# Side-chain changes in a minibinder against L-ectoine synthase

The target was L-ectoine synthase from Pseudomonadota.

Target sequence: MIVKNLEDVAGTKGEAHGNKWHSMRLLHAEDGMGVTLTDSILEEGFKMTLWQKNHLEACYCLEGEGTVEELDTGTVHEIRAGTLYAMNAYDRHRIHAKTRMRIVCTFVPALTGTETHDEDGSLSNS

Starting binder, 71 residues: SFAAEARRLQDPILRELGGDPNLPEEDIIEIFEGMMEQQAAYSGLNSEEDEQLMAELLAEFRERLREYRAQ

Folding the sequences together gives this model.
């Protein structure tokens, strides 16, 4: 059985910061659940265009408001607390936080921590 | 190195997206930027020097994409 508190992720390899975003990884590949699970904050005005080529990603919004755009169609979806959006076809998408948002995301298969390019900031499917 | 890994991301993006007439150049550039920023964040690269490196890689990719589409 695995039990983790969000505050225990701070200062570990599970914590990452970027421009207007902060992510806490609660389930890692080595936890044996077959899924990576993150709890992330997107600050107001956060915008990023994303393509997760090797992992199916589902995101559930706990707090705040924003949008997700499907790049292939130009369709824009509103996100609020209680909204799920899932890239079930490795969808290229653009996320925009209208307010500060908190989202929980899953990745299948699990991320390995050094995605695609071995250690030292590389990414791999191992 | 981070720069070498980021440059390796450019080829798959160009191959799969570079010729797509329905994707504006700016969308493709933003995909590279987002992937590079995530990789940098998980590698702990967030200093001013790292930000300058990422800006240089982005400018390099913009030129490659323009050249790719001119053919």
């Amino acid at each position: 059985m695995i039990v983790k508190n969000l505050e225990d992720v701070a200062g570990t390899k599970g914590e990452a910061h970027g421009n207007k975003w902060h992510s806490m990884r609660l389930l890692h590949a080595e936890d044996g659940m077959g899924v990576t699970l993150t709890d992330s904050i997107l600050e107001e005005g956060f915008k990023m265009t994303l393509w997760q080529k090797n992992h199916l990603e589902a995101c559930y919004c706990l707090e705040g408001e924003g949008t997700v755009e499907e790049l292939d169609t130009g369709t824009v979806h509103e996100i609020r607390a209680g909204t799920l959006y899932a890239m079930n076809a490795y969808d290229r998408h653009r996320i925009h936080a209208k307010t500060r948002m908190r989202i929980v995301c899953t990745f299948v298969p699990a991320l390995t921590g050094t995605e695609t390019h071995d250690e030292d900031g590389s990414l791999s499917n191992s | 190195s981070f720069a070498a890994e980021a440059r390796r991301l450019q080829d798959p993006i160009l191959r799969e997206l570079g010729g797509d007439p329905n994707l504006p150049e700016e969308d493709i550039i933003e995909i590279f930027e987002g992937m590079m920023e995530q990789q940098a964040a998980y590698s702990g690269l967030n200093s001013e020097e790292d930000e300058q490196l990422m800006a240089e890689l982005l400018a390099e990719f913009r030129e490659r994409l323009r050249e790719y589409r001119a053919q």

Every structure and outcome here was predicted by computation, and none came from an experiment.

## Isoleucine 31 to leucine, glutamine 39 to leucine

We began on the binder's second helix, where Ile31 rested against the target's Trp51, Leu71 and Arg92, and Gln39 had no lasting contact. When leucine was introduced at both positions, predicted binding declined, so the starting design remained our baseline, the best so far.

The mutant could not be placed reliably on the target. Isoleucine's branching may have fitted better, but either change could have been responsible.

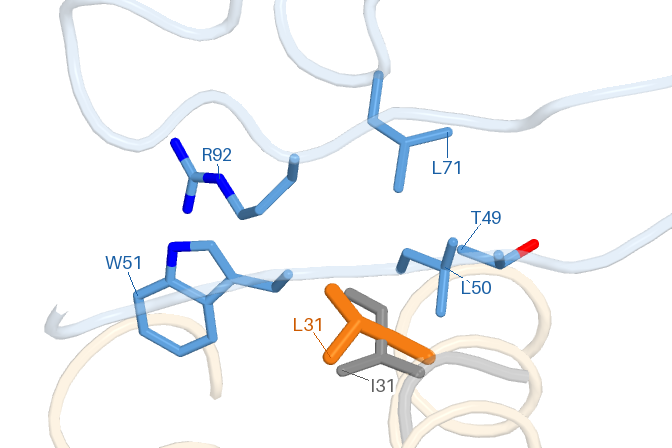
Isoleucine 31 to leucine, with the old side chain gray, the new one orange, and target residues including Trp51, Leu71 and Arg92 blue. Each close-up shows one of several predicted models, with close polar atoms joined by dashes; the text counts only contacts that most of the models share.

## Glutamate 5 to glutamine, glutamate 30 to tryptophan

On the binder's first helix, Glu5 just grazed the target's His117. On the second, Glu30 lay against the target's Thr49, hydrogen-bonded to it, and formed a salt bridge with Arg94. If you made both changes, predicted binding fell steeply.

No dependable bound structure emerged. Tryptophan cannot form that salt bridge, making position 30 the likelier cause.

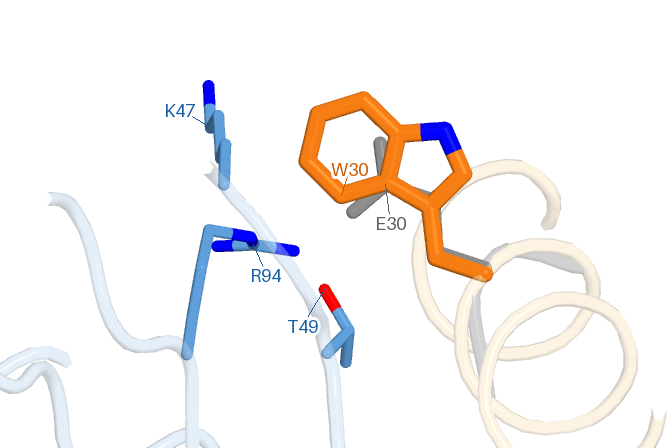
Glutamate 30 to tryptophan, overlaid on the earlier design's pose, near the target's Lys47, Thr49 and Arg94.

## Glutamate 30 to tyrosine

Here the binder's Glu30, partner to the target's Thr49 and Arg94, changed alone. The call on predicted affinity was sharply down.

The binder's position was again uncertain, but this time one change had sufficed. Tyrosine can hydrogen-bond, so the trouble probably lay in its missing charge, its bulk, or both.

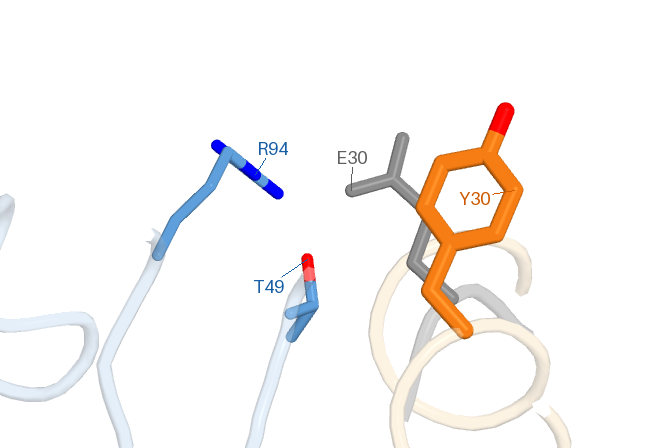
Glutamate 30 to tyrosine, beside the target's Thr49 and Arg94.

## Glutamate 16 to isoleucine, glutamate 30 to histidine

Glu16, on the binder's first helix, leaned on the target's Trp51 and paired with Lys53, much as binder Glu30 paired with Arg94. When isoleucine and histidine replaced them in the baseline, modelled binding declined severely.

There was no trustworthy pose to inspect. Removing two salt bridges was a plausible cause, though the share due to position 16 remained unknown.

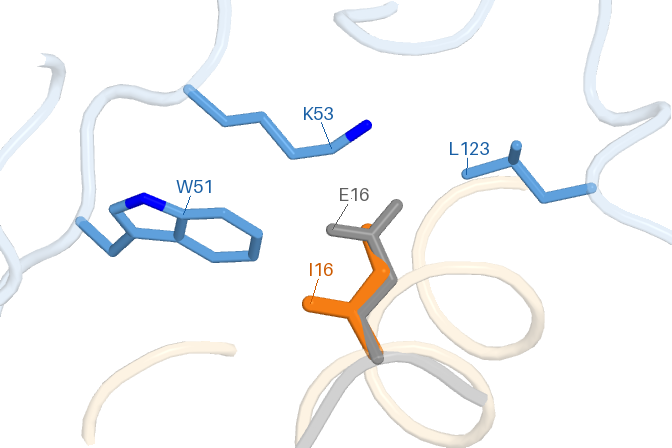
Glutamate 16 to isoleucine, near the target's Trp51, Lys53 and Leu123.

## Aspartate 27 to leucine

Asp27, on the binder's second helix, made another salt bridge to the target's Arg94. If you put leucine there, predicted binding stayed about level, and the baseline kept its aspartate.

Leu27 brushed the target's Thr49, Leu71 and Arg94. Elsewhere, binder Tyr42 gained a backbone hydrogen bond to the target's Arg25 and contact with Phe107. Either this bridge mattered less than the one from position 30, or the new contacts compensated.

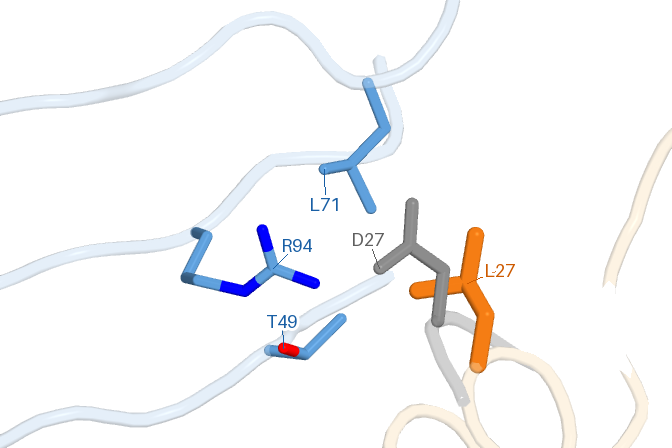
Aspartate 27 to leucine, with the target's Thr49, Leu71 and Arg94.

## Aspartate 27 to arginine, glutamate 30 to serine

This mutant replaced both binder acids that paired with the target's Arg94. Its predicted affinity registered a large drop.

It found no convincing position on the target. Arg94 had probably been left without an acidic partner and facing another positive charge.

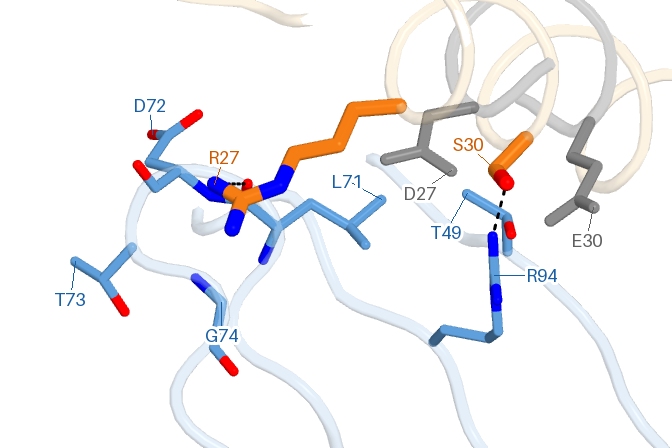
Aspartate 27 to arginine and glutamate 30 to serine, near the target's Thr49, Leu71, Asp72 and Arg94.

## Asparagine 46 to histidine

Asn46 sat in a binder loop with no consistent target contact. When histidine was introduced, predicted binding improved, and this mutant became the baseline.

His46 settled against the target's His17, and the binder shifted. Its Asp27, Met35 and Gln38 picked up contacts with the target's Leu71, Trp51 and Met48, respectively. The ring likely offered an extra foothold, though the repositioning may also have helped.

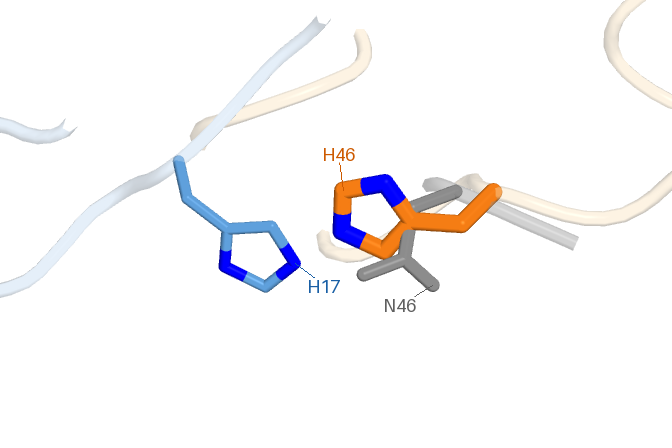
Asparagine 46 to histidine, beside the target's His17.

## Leucine 23 to lysine

In this baseline, the binder's loop residue Leu23 only skimmed the target's Leu71, Asp72 and Arg92. If you made it lysine, expected binding went far down.

Lys23 did form a salt bridge with the target's Asp72, and contacts appeared elsewhere, but binder Met35 lost the target's Trp51. The contacts did not readily explain so large a loss. Perhaps a positive charge near the target's Arg92 cost more than the bridge returned.

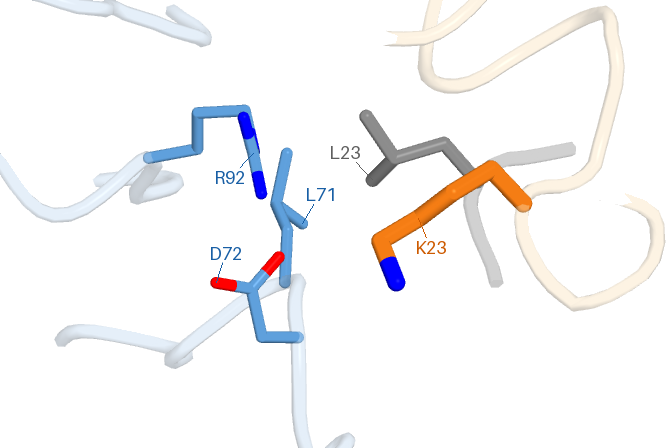
Leucine 23 to lysine, with the target's Leu71, Asp72 and Arg92.

## Glutamine 38 to tryptophan

Gln38, on the binder's second helix, rested on the target's Met48. With tryptophan there, the verdict on predicted affinity was up, and Trp38 joined His46 in the baseline.

The new ring reached the target's Trp21, Leu50, Phe107 and Leu111, and covering that hydrophobic patch probably drove the gain. The binder also moved, trading some contacts for others: its Ile13, Ile31 and Met35 now met the target's Trp51, Leu71 and Leu50, respectively.

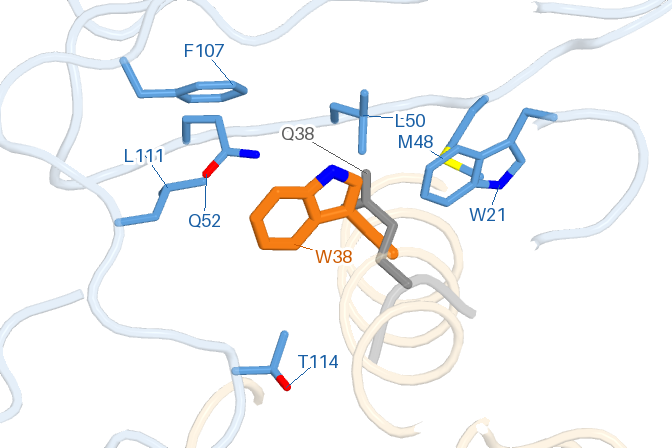
Glutamine 38 to tryptophan, among target residues including Trp21, Leu50, Phe107 and Leu111.

## Leucine 23 to lysine, tyrosine 42 to arginine

Binder Leu23 now lay against the target's Leu71. Tyr42, on the second helix, covered the target's Ala16, Trp21 and Arg25 and hydrogen-bonded to Ser23. When both changes entered the baseline, computed binding declined sharply.

No reliable complex was predicted. Lys23 had already been costly alone, so any repulsion between Arg42 and the target's Arg25 remained conjecture.

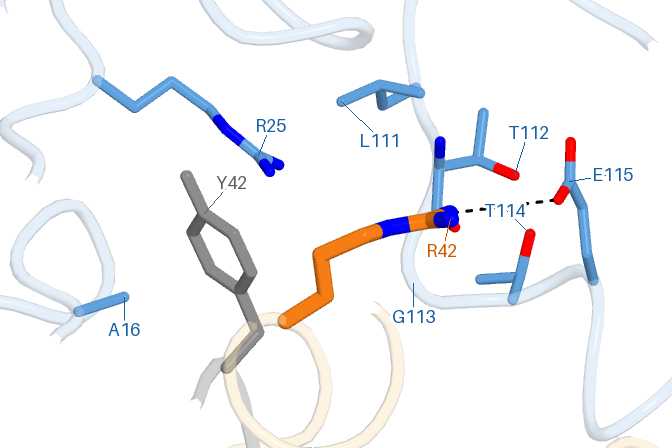
Tyrosine 42 to arginine, near target residues including Ala16, Arg25 and Glu115.

## Glutamate 30 to alanine, isoleucine 31 to glutamine

Binder Glu30 held the target's Thr49 and Arg94, while its neighbour Ile31 sat against the target's Trp51, Leu71 and Arg92. If you changed them to alanine and glutamine, predicted binding plunged.

The pose was too uncertain to interpret. Losing a salt bridge and making a hydrophobic contact polar could each have contributed.

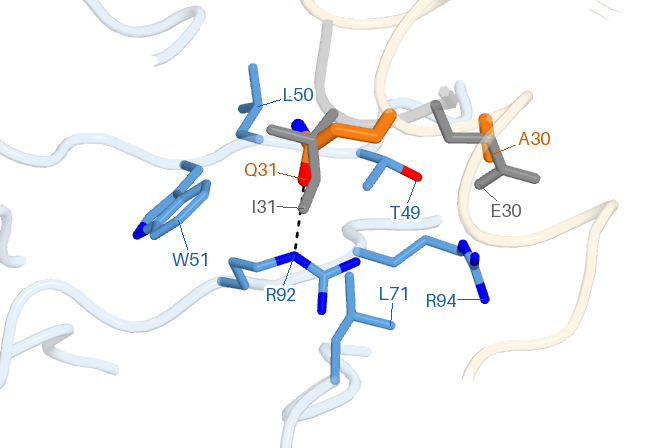
Isoleucine 31 to glutamine and glutamate 30 to alanine, near the target's Thr49, Trp51, Leu71, Arg92 and Arg94.

## Isoleucine 13 to leucine, tyrosine 42 to glutamate

Ile13, on the binder's first helix, touched the target's Trp51, and binder Tyr42 spanned the target's Ala16, Trp21, Ser23 and Arg25. This mutant's predicted affinity came back far lower.

Leu13 kept the target's Trp51 and added Leu123, while Glu42 formed a salt bridge with the target's Arg25. But the binder shifted, and its Met35 and Trp38 both left the target's Leu50. A charge pair seemed a poor substitute for aromatic packing, although neither change was tested alone.

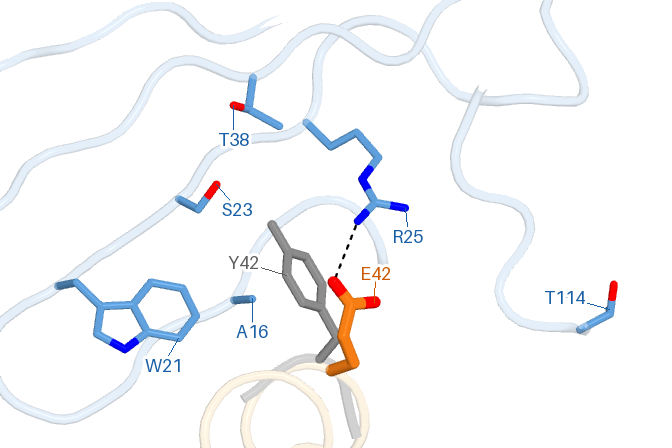
Tyrosine 42 to glutamate, with target residues including Ala16, Trp21, Ser23 and Arg25.

## Leucine 17 to lysine, glutamate 30 to leucine

Leu17, on the binder's first helix, nestled against the target's Trp51 and Arg92, and binder Glu30 still engaged Thr49 and Arg94. When lysine and leucine were introduced, modelled binding deteriorated greatly.

The binder had no well-defined placement. It had lost the acid at position 30 again, and Lys17 may also have been repelled by the target's Arg92.

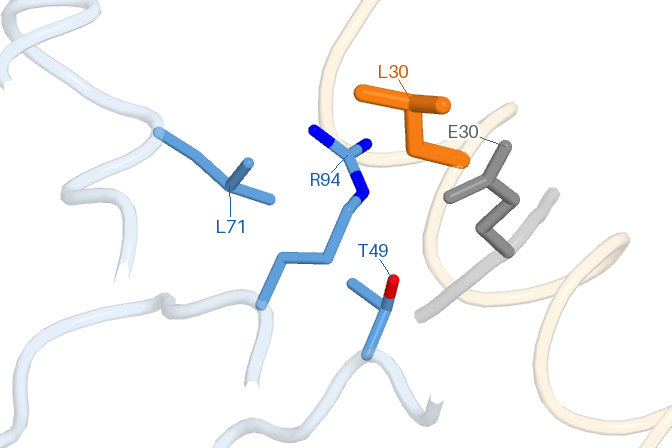
Glutamate 30 to leucine, overlaid on the earlier design's pose, with the target's Thr49, Leu71 and Arg94.

## Alanine 41 to glycine, tyrosine 42 to tryptophan

On the binder's second helix, Ala41 touched the target's Trp21, as did Tyr42, which also met Ala16, Ser23 and Arg25. If you made both changes, predicted binding went up, and both were carried forward.

Trp42 spread over the target's Gly14, Ala16, Trp21, Ser23 and Arg25. Gly41 made only glancing contacts, and binder Trp38 lost the target's Phe107. The broader ring may have covered this surface better, perhaps with glycine making room, but their effects were not separated.

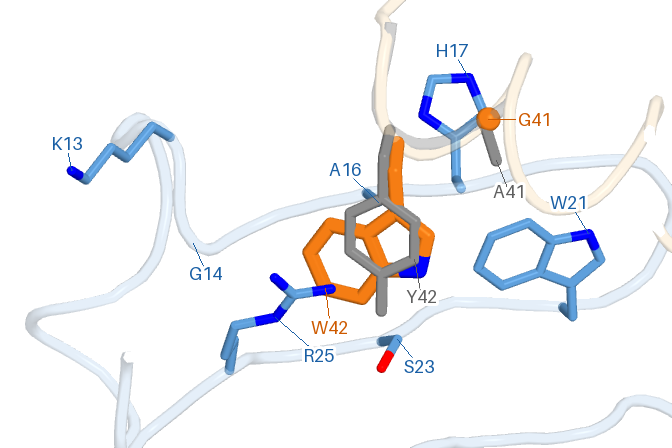
Tyrosine 42 to tryptophan and alanine 41 to glycine, near the target's Gly14, Ala16, Trp21, Ser23 and Arg25.

## Tryptophan 42 to phenylalanine

The binder's new Trp42, stretching from the target's Gly14 across to Arg25, was exchanged for a smaller aromatic. The reading on predicted affinity was down, so tryptophan stayed.

Phe42 kept the target's Ala16, Trp21 and Arg25 but missed Gly14 and Ser23. The binder shifted, and its His46 gained a hydrogen bond to the target's His17, which apparently did not offset the reduced coverage.

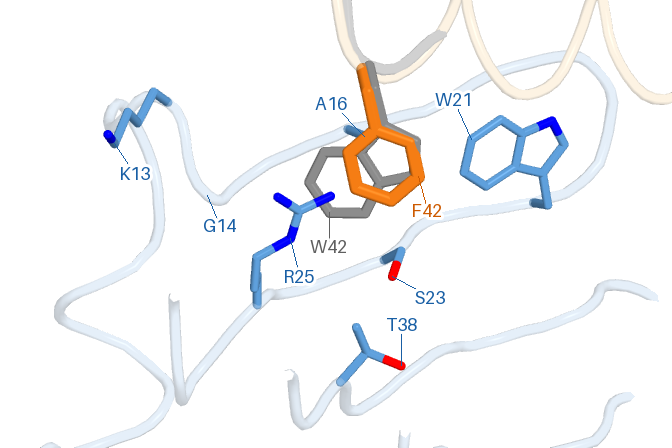
Tryptophan 42 to phenylalanine, with target residues including Gly14, Ala16, Trp21, Ser23 and Arg25.

## Proline 12 to glutamate, glutamate 30 to aspartate

Pro12, on the binder's first helix, pressed against the target's Lys53, while binder Glu30 held Thr49 and Arg94. When glutamate and aspartate were introduced, predicted binding improved, giving a new baseline.

Asp30 retained the salt bridge to the target's Arg94 and the packing against Thr49, though not the hydrogen bond. Glu12 only grazed the target's Lys53. Keeping the charge likely made aspartate acceptable, but the contacts did not explain the gain or assign it to either change.

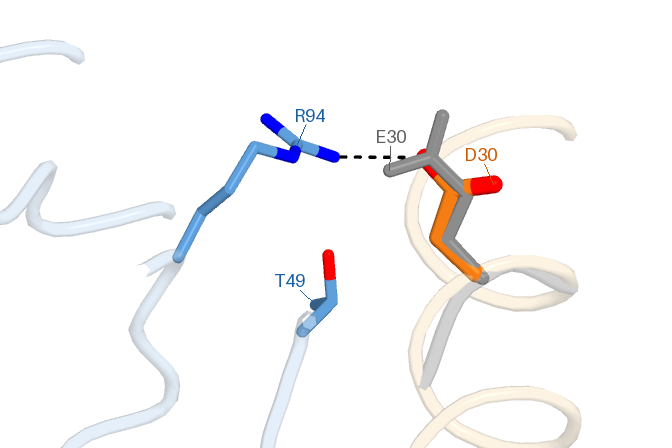
Glutamate 30 to aspartate, beside the target's Thr49 and Arg94.

## The resulting design

That mutant was the best overall, predicted to bind far better than the start, with a confidently modelled interface. It carried Glu12, Asp30, Trp38, Gly41, Trp42 and His46.

Final sequence: SFAAEARRLQDEILRELGGDPNLPEEDIIDIFEGMMEWQAGWSGLHSEEDEQLMAELLAEFRERLREYRAQ

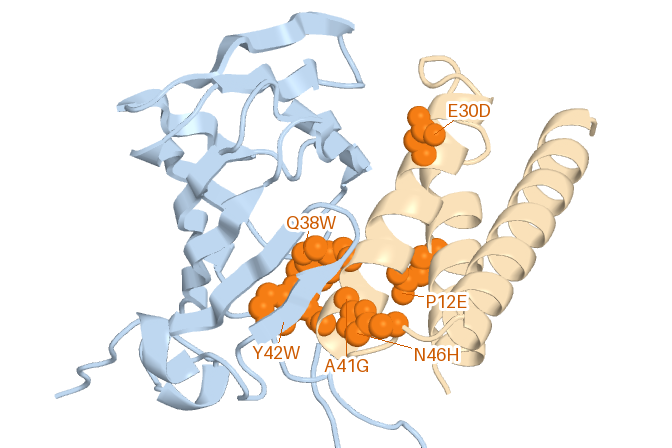
The whole final complex, with the target pale blue, the binder pale orange, and side chains that differ from the start as orange spheres.

## What this target wanted from a binder

The predictions favored an acid at binder position 30, facing the target's Arg94. Every mutant without one fared far worse, though only tyrosine was tested alone. The binder's Asp27 was more dispensable, and its Glu16 supplied a further salt bridge, to the target's Lys53.

They also favored hydrophobic and aromatic coverage. The binder's Ile13, Leu17, Ile31 and Met35 gathered around the target's Trp51, and its Leu23 met Leu71. Tryptophan suited binder position 38, against the target's Leu50 and Leu111, and position 42, alongside Gly41, over the target's Trp21 and Arg25. Histidine at position 46 extended the interface to the target's His17.

The changes to avoid, by these predictions, were removing the acid at 30, putting lysine at 23, and shrinking the ring at 42. Charged residues at 17 or 42 and replacements at 16 or 31 also looked unfavorable, though only in paired changes. A new salt bridge did not guarantee better predicted binding: both mutants that gained one at a changed position also lost hydrophobic contacts and ranked far lower.